The target is a DUF3224 domain-containing protein from Actinomycetota, possibly a single domain of it: MASEGARLYRPGHACARHRASEGRPGDRRPTGRVARPRRQRRRTACVVPRASATFVNTSYDEEPYDDRDGTVLGRIHIARTFTGDLEGESSAELLTARTETGAAAYVALDRIAGRLRDRAGSFVLAHHGTITAAGSENAASVVPDSGTGELAGLRGRGSISVAEDGTHVLMLDYEFDR

The starting design is a 74-residue minibinder: GKEEMERKVEELYEEIKREMKNMSPEEFQRKFEEFMELSSKFGRENPGSPAGSIMEDFELNEMFQNVQRKRRRQ

Predicted complex (target, then binder):
């Protein structure tokens, strides 16, 4: 999963999209010299804010519901607390499958309530992962239109990683659709 | 018994976590495969136990991916 949100080298998140392209701005009087490629142009379209938050599980409850043919299906309820660029709490429901070899997968809906940077509200992440002995991957996205309060219009994609010390980190590239 | 197998799963998890910084990718893969088999057997026979959760498998693999990434960036 690569949430590689393109980091377009520009500083400032101005997304200067309103201007006139370019064009001729009419021309205003020169306020300076030539404009070198600057930080600005890429702001409008290419820079996606990125949030990083750590989290811990504050409760965990797992229950199998189907154990047939070598693959066990289950449900997991997890409560979490996030700190960092996202601060708040969440309740996640997962459905899982685990096979005889240990290969496994989960899908999840995680309702998060709190504050993303300076905006308060709630939203839902849809999340999934798979793992085999050869490796794992996971991906998450904000359920469109699930944002409430100051998070109305939130869209985003992200993933979870785990640091060497076991700390779980959610990375989220996000924007608001206004 | 159940308690003895649970302890073996937990011990292998902690061993891998403790030693992964010094493992090559191949050494990790062998130990991880061993853990996945043991964890899966325990979890299927003992549903609801915290040991044997698939989340531990994801945790160990993602921790090792982070170790690998750090080696390349450092």
């Amino acid at each position: 999963m690569a949430s590689e949100g393109a980091r377009l080298y520009r500083p400032g998140h101005a997304c200067a999209r309103h201007r006139a392209s370019e064009g001729r701005p009419g021309d205003r009087r020169p306020t300076g010299r030539v404009a070198r490629p600057r930080r600005q142009r890429r702001r409008t379209a290419c820079v996606v804010p990125r949030a990083s938050a750590t989290f811990v599980n504050t409760s965990y409850d797992e229950e199998p519901y189907d154990d047939r043919d070598g693959t066990v299906l289950g449900r997991i309820h997890i409560a979490r607390t996030f700190t960092g660029d996202l601060e708040g709490e969440s309740s996640a429901e997962l459905l899982t499958a685990r096979t005889e070899t240990g290969a496994a997968a989960y899908v999840a809906l995680d309702r998060i309530a709190g504050r993303l940077r300076d905006r308060a509200g709630s939203f839902v992440l849809a999340h999934h992962g798979t793992i085999t002995a050869a490796g794992s991957e996971n991906a998450a996205s904000v359920v469109p239109d699930s944002g409430t309060g100051e998070l109305a219009g939130l869209r985003g994609r992200g993933s979870i990683s785990v640091a060497e010390d076991g700390t779980h980190v959610l990375m989220l590239d996000y924007e608001f659709d206004r | 018994g159940k308690e003895e197998m649970e302890r073996k799963v937990e011990e292998l998890y902690e061993e891998i976590k403790r030693e992964m910084k010094n493992m090559s990718p191949e050494e990790f893969q062998r130990k991880f495969e061993e853990f996945m088999e043991l964890s899966s057997k325990f979890g299927r026979e003992n549903p609801g136990s915290p040991a044997g959760s698939i989340m531990e498998d994801f945790e160990l693999n993602e921790m090792f991916q982070n170790v690998q990434r750090k080696r390349r960036r450092q």

The site is mostly β-strand. The binder's second helix lies against target Arg98 to Gly102 and Ile131 to Ala133, while its third helix runs across target Tyr60, Tyr106 and Ser136 toward Val162 and Glu164. All structures and binding changes here are computed, not measured in the laboratory. Each mutant is compared with the reference, the best design up to that point, and all substitutions are in the binder.

Under Phe58→Glu + Glu62→Tyr + Gln65→Met, predicted affinity goes down sharply. In the reference, these third-helix residues respectively pack on target Tyr106, Gly129 to Ile131 and Ser136, touch Val162, and hydrogen-bond to the Ser136 backbone. The mutant has no reliable pose. A charge in the ring's largely nonpolar seat is a plausible cause, but is not tested alone.

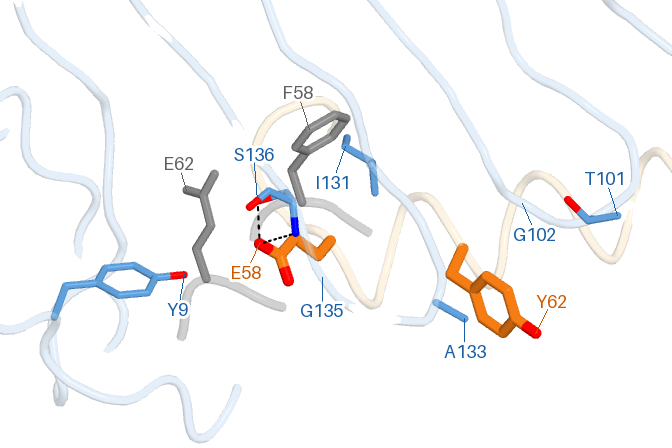
Phe58→Glu and Glu62→Tyr with target Ile131, Ala133 and Ser136, showing old side chains in gray, new ones in orange and target residues in blue. Each close-up shows one of several predicted models, with close polar atoms joined by dashes; the discussion ignores those that don't recur across predictions.

Through Arg44→Tyr + Phe58→Leu + Glu62→Leu, modelled affinity falls steeply. Arg44, on the second helix, originally rests against target Val72 and Glu100. The mutant removes its charge and that of binder Glu62, along with the ring at 58, and cannot be placed with confidence.

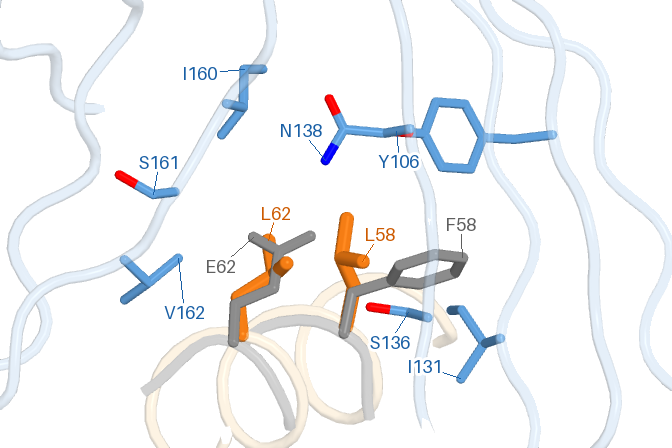
Phe58→Leu and Glu62→Leu with target Tyr106, Ile131 and Val162.

Versus the reference, Met36→Ile + Met55→Trp + Phe58→Met is predicted to bind worse. The pose shifts, and Met58 keeps only target Tyr106 among the ring's partners. Trp55 leaves target Tyr60 and Tyr106 for Ile78, Arg80, Leu94 and His168, while Ile36 trades Thr132 and Ala133 for Glu100. Binder Phe32 and Glu33 also leave target Ala133, and the new contacts apparently fail to compensate.

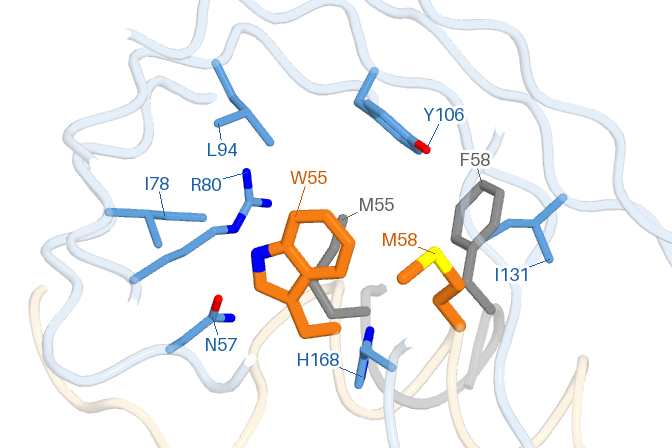
Phe58→Met and Met55→Trp with target Ile78, Leu94, Tyr106 and His168.

The Gln29→Phe mutant is expected to bind far more weakly than the reference. Gln29, on the second helix, only grazes target Ala133 and Ala134, yet the mutant has no dependable pose. A rigid ring may fit poorly beside this loop, though such light contact does not explain so large a loss.

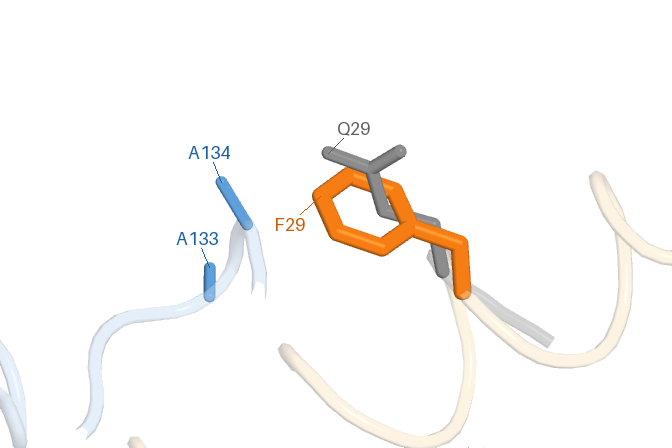
Gln29→Phe, overlaid on the reference pose, with target Ala133 and Ala134.

With Met36→Leu + Ile54→Leu + Met55→Glu applied, binding is predicted to be enhanced. Leu36 keeps target Thr132 and Ala133 but releases Gly102, and Leu54 retains Thr96, Arg98 and Ala104. Glu55 exchanges packing on target Tyr60 and Tyr106 for a hydrogen bond to Asn57, although binder Ser39 and Ser53 lose hydrogen bonds. Adding a polar partner while keeping nonpolar packing may account for the gain. All three substitutions carry forward.

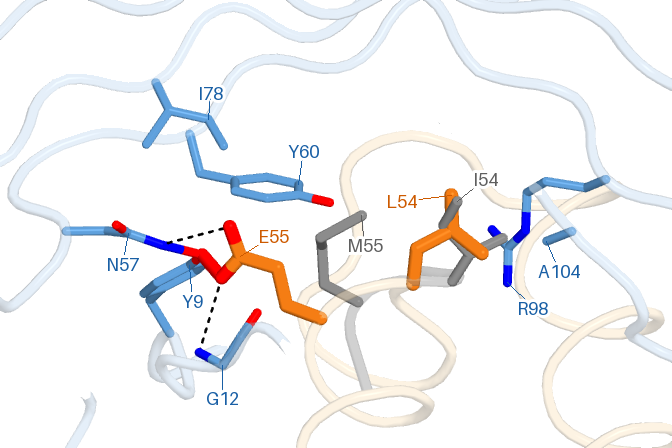
Met55→Glu and Ile54→Leu with target Asn57, Tyr60, Arg98 and Ala104.

On this prediction, Pro47→Val would make binding much weaker. Valine touches target Glu62 and Pro64 just as proline does, but binder Arg44 loses its hydrogen bond to the target Gly70 backbone. Proline restricts backbone rotation, so it may serve to shape the loop between the second and third helices.

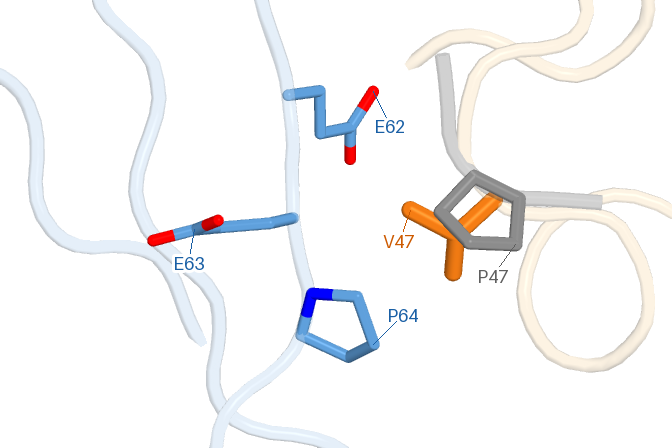
Pro47→Val with target Glu62, Glu63 and Pro64.

Under Glu33→Asp, computed affinity drops markedly. The shorter side chain scarcely reaches target Ala133, and the pose shifts. Binder Phe32 and Leu36 lose target Ile131 and Thr132, and binder Ser40 loses its bond to the Thr99 backbone. Glutamate's extra methylene and greater helix propensity probably help seat the second helix.

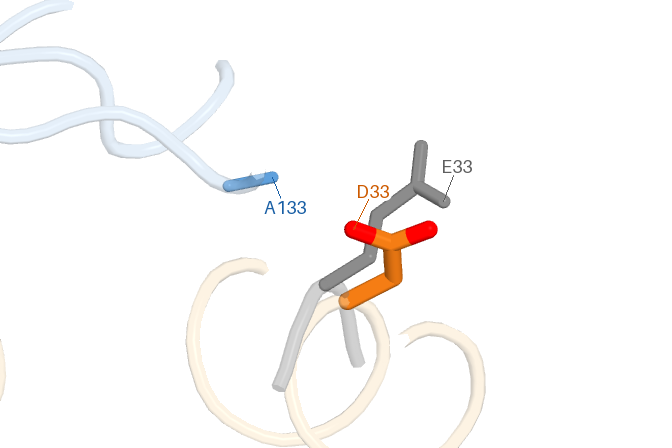
Glu33→Asp with target Ala133.

When Lys21→Tyr + Arg44→His + Asp57→Val modifies the binder, predicted affinity falls a long way. Tyr21 turns a marginal contact with target Glu164 into a hydrogen bond to its backbone, and His44 exchanges target Gly70 and Glu100 for Asp67. Val57, like the aspartate, only brushes target Arg98 and Ile131. The pose shifts, and binder Phe32, Glu33 and Leu36 lose contacts along target Ile131 to Ala133, which may outweigh the new bonds.

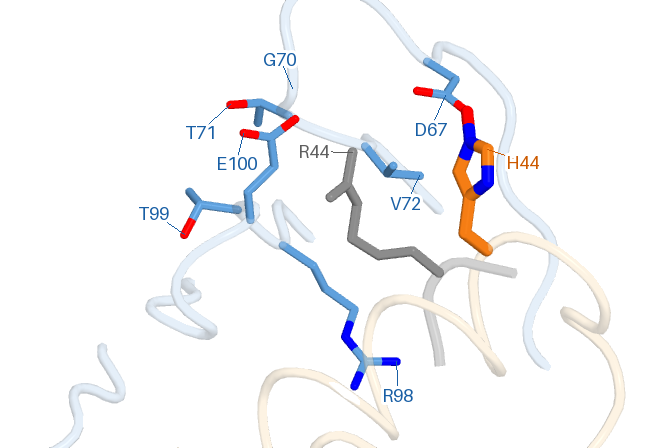
Arg44→His with target Asp67, Gly70, Val72 and Glu100.

Relative to the reference, Phe58→Leu is predicted to bind far worse. Leucine still meets target Tyr106 and Ile131 but misses Gly129, Thr130 and Ser136, and binder Leu36 loses target Thr132. This lone substitution suggests that hydrophobicity is not enough and that the ring's breadth matters, consistent with the earlier mutants carrying Glu, Leu or Met here.

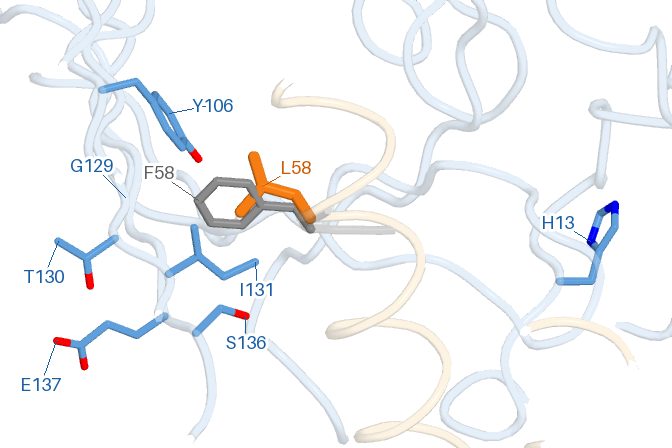
Phe58→Leu with target Tyr106, Gly129, Thr130, Ile131 and Ser136.

The Tyr13→Leu + Arg44→Tyr + Glu55→Trp mutant is modelled as a much weaker binder. Position 13, on the first helix, has no persistent target contact with either residue. Tyr44 gives up target Gly70 and Glu100 for Asp67, while Trp55 abandons Asn57 to pack on Tyr60 and hydrogen-bond to His168. The pose shifts, as in the earlier Trp55 mutant, so bulk there may displace the binder, though neither mutant isolates it.

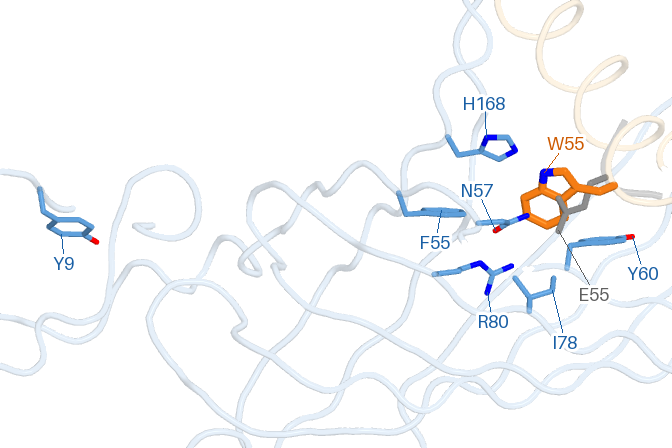
Glu55→Trp with target Asn57, Tyr60 and His168.

With Gln29→Gly + Gly43→Pro + Glu55→Asp applied, binding is expected to be greatly reduced. Asp55 keeps the bond to target Asn57 and adds Tyr60 and His168, while Pro43 only skims Glu100. Gly29 loses the packing on target Ala133 that Gln29 makes in this reference, and binder Phe32 and Glu33 leave that residue too as the pose shifts. Glycine and proline both tend to destabilize helices and may unsettle the second one.

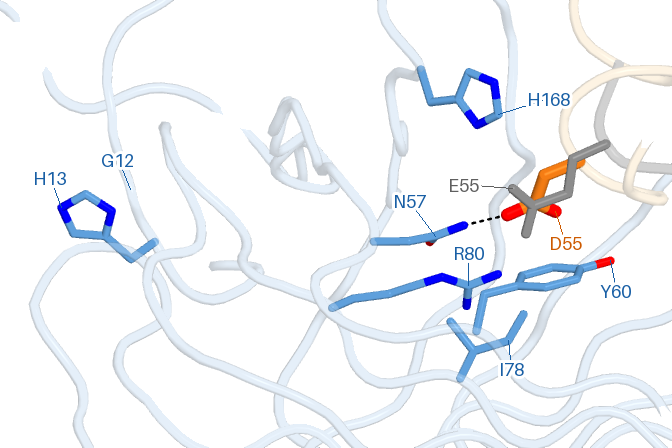
Glu55→Asp with target Asn57, Tyr60 and His168.

On this prediction, Glu37→Arg would make binding stronger. The second-helix glutamate lies at the fringe of target Glu100 and Thr101, whereas arginine packs against Thr101. Its longer reach, and the removal of a negative charge near target Glu100, probably help, although no salt bridge appears. Arg37 carries forward.

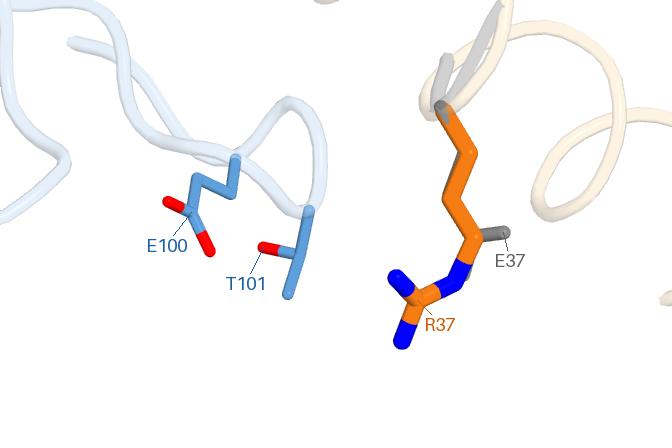
Glu37→Arg with target Glu100 and Thr101.

Under Ser40→Ala + Pro50→Asn + Glu62→Gln, predicted affinity goes up. Ala40 forfeits the hydrogen bond to the target Thr99 backbone, loop position 50 stays without lasting contact, and Gln62 keeps target Val162 while shedding a charge. Binder Arg44 leaves target Arg98 and Glu100, but Arg98 gains a hydrogen bond from binder Ser39 and a salt bridge with binder Asp57. That pairing may explain the gain, which cannot be assigned to one substitution. All three carry forward.

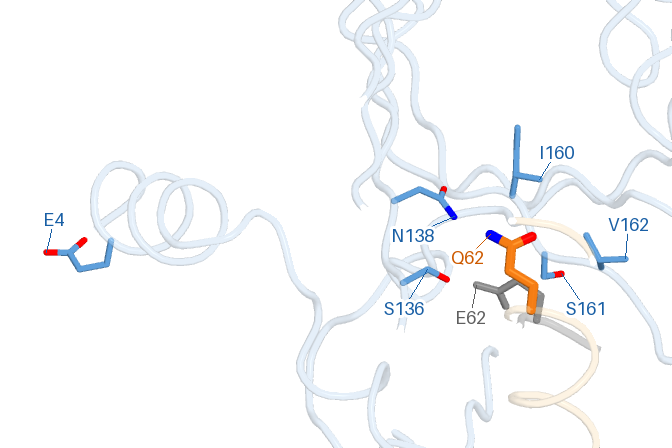
Glu62→Gln with target Ser136, Ile160 and Val162.

Through Gly52→Val + Asp57→Pro + Glu59→Asp, computed affinity falls drastically. In the reference, the loop backbone at Gly52 hydrogen-bonds to target Arg98, Asp57 forms a salt bridge with it, and Glu59 rests on target His168. No credible pose emerges for the mutant. Valine could constrain the loop, while proline removes the charge and may distort the third helix.

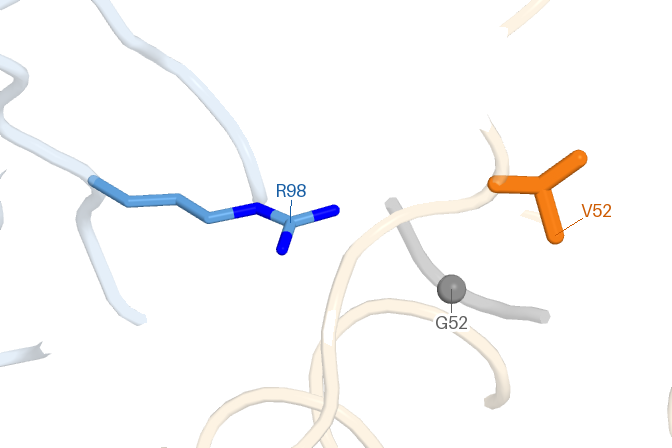
Gly52→Val, overlaid on the reference pose, with target Arg98.

Against the reference, Ser53→Tyr + Leu54→Tyr + Met63→Tyr is predicted to bind much worse. Ser53 originally sits lightly by target Tyr60 and Arg98, Leu54 packs on Thr96 and Ala104, and Met63 on Val162. The mutant's placement is uncertain, and the larger rings may crowd these spaces.

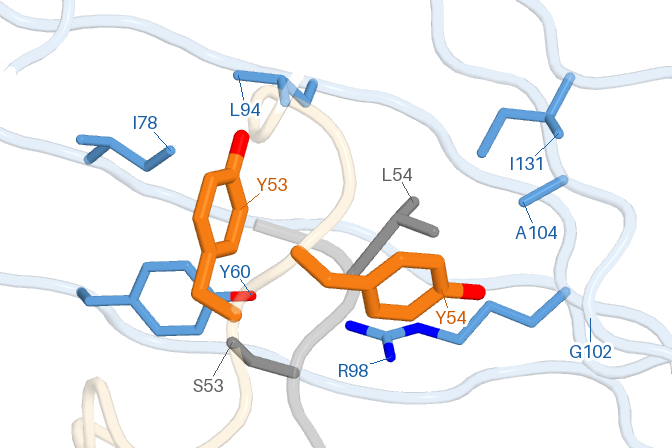
Leu54→Tyr and Ser53→Tyr with target Tyr60, Arg98 and Ala104.

The best design carries Met36→Leu + Glu37→Arg + Ser40→Ala + Pro50→Asn + Ile54→Leu + Met55→Glu + Glu62→Gln. It has a confidently modelled interface and is predicted to bind far better than the start: GKEEMERKVEELYEEIKREMKNMSPEEFQRKFEEFLRLSAKFGRENPGSNAGSLEEDFELNQMFQNVQRKRRRQ

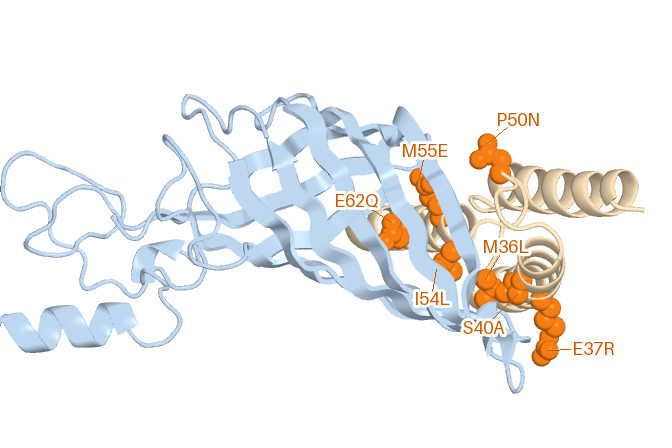
The final complex, with the target in pale blue, the binder in pale orange and side chains that differ from the start as orange spheres.

For this target, the predictions favor a broad aromatic ring at binder position 58, spanning target Tyr106, Gly129 to Ile131 and Ser136. They also favor a second helix held against target Ile131 to Ala134 by Gln29, Phe32, Glu33 and Leu36, with long, positive Arg37 at target Thr101 and Pro47 in the following loop. Single substitutions support the choices at 29, 33, 37, 47 and 58.

Less directly, they favor aliphatic Leu54 over target Thr96 and Ala104, Glu55 toward target Asn57, and binder Ser39, Asp57 and the Gly52 backbone around target Arg98. The best model also pairs binder Arg44 with target Asp67, Asn61 and Gln65 with target Ser136, Gln62 and Met63 with target Val162, and Lys21 and Lys70 with target Glu164. The predictions argue against shortening binder residues 33 or 58, placing a ring at 29, or replacing Pro47 with valine. From combined mutants only, they also discourage rings at 44, 53 to 55 and 63, and new prolines or glycines within the contacting helices.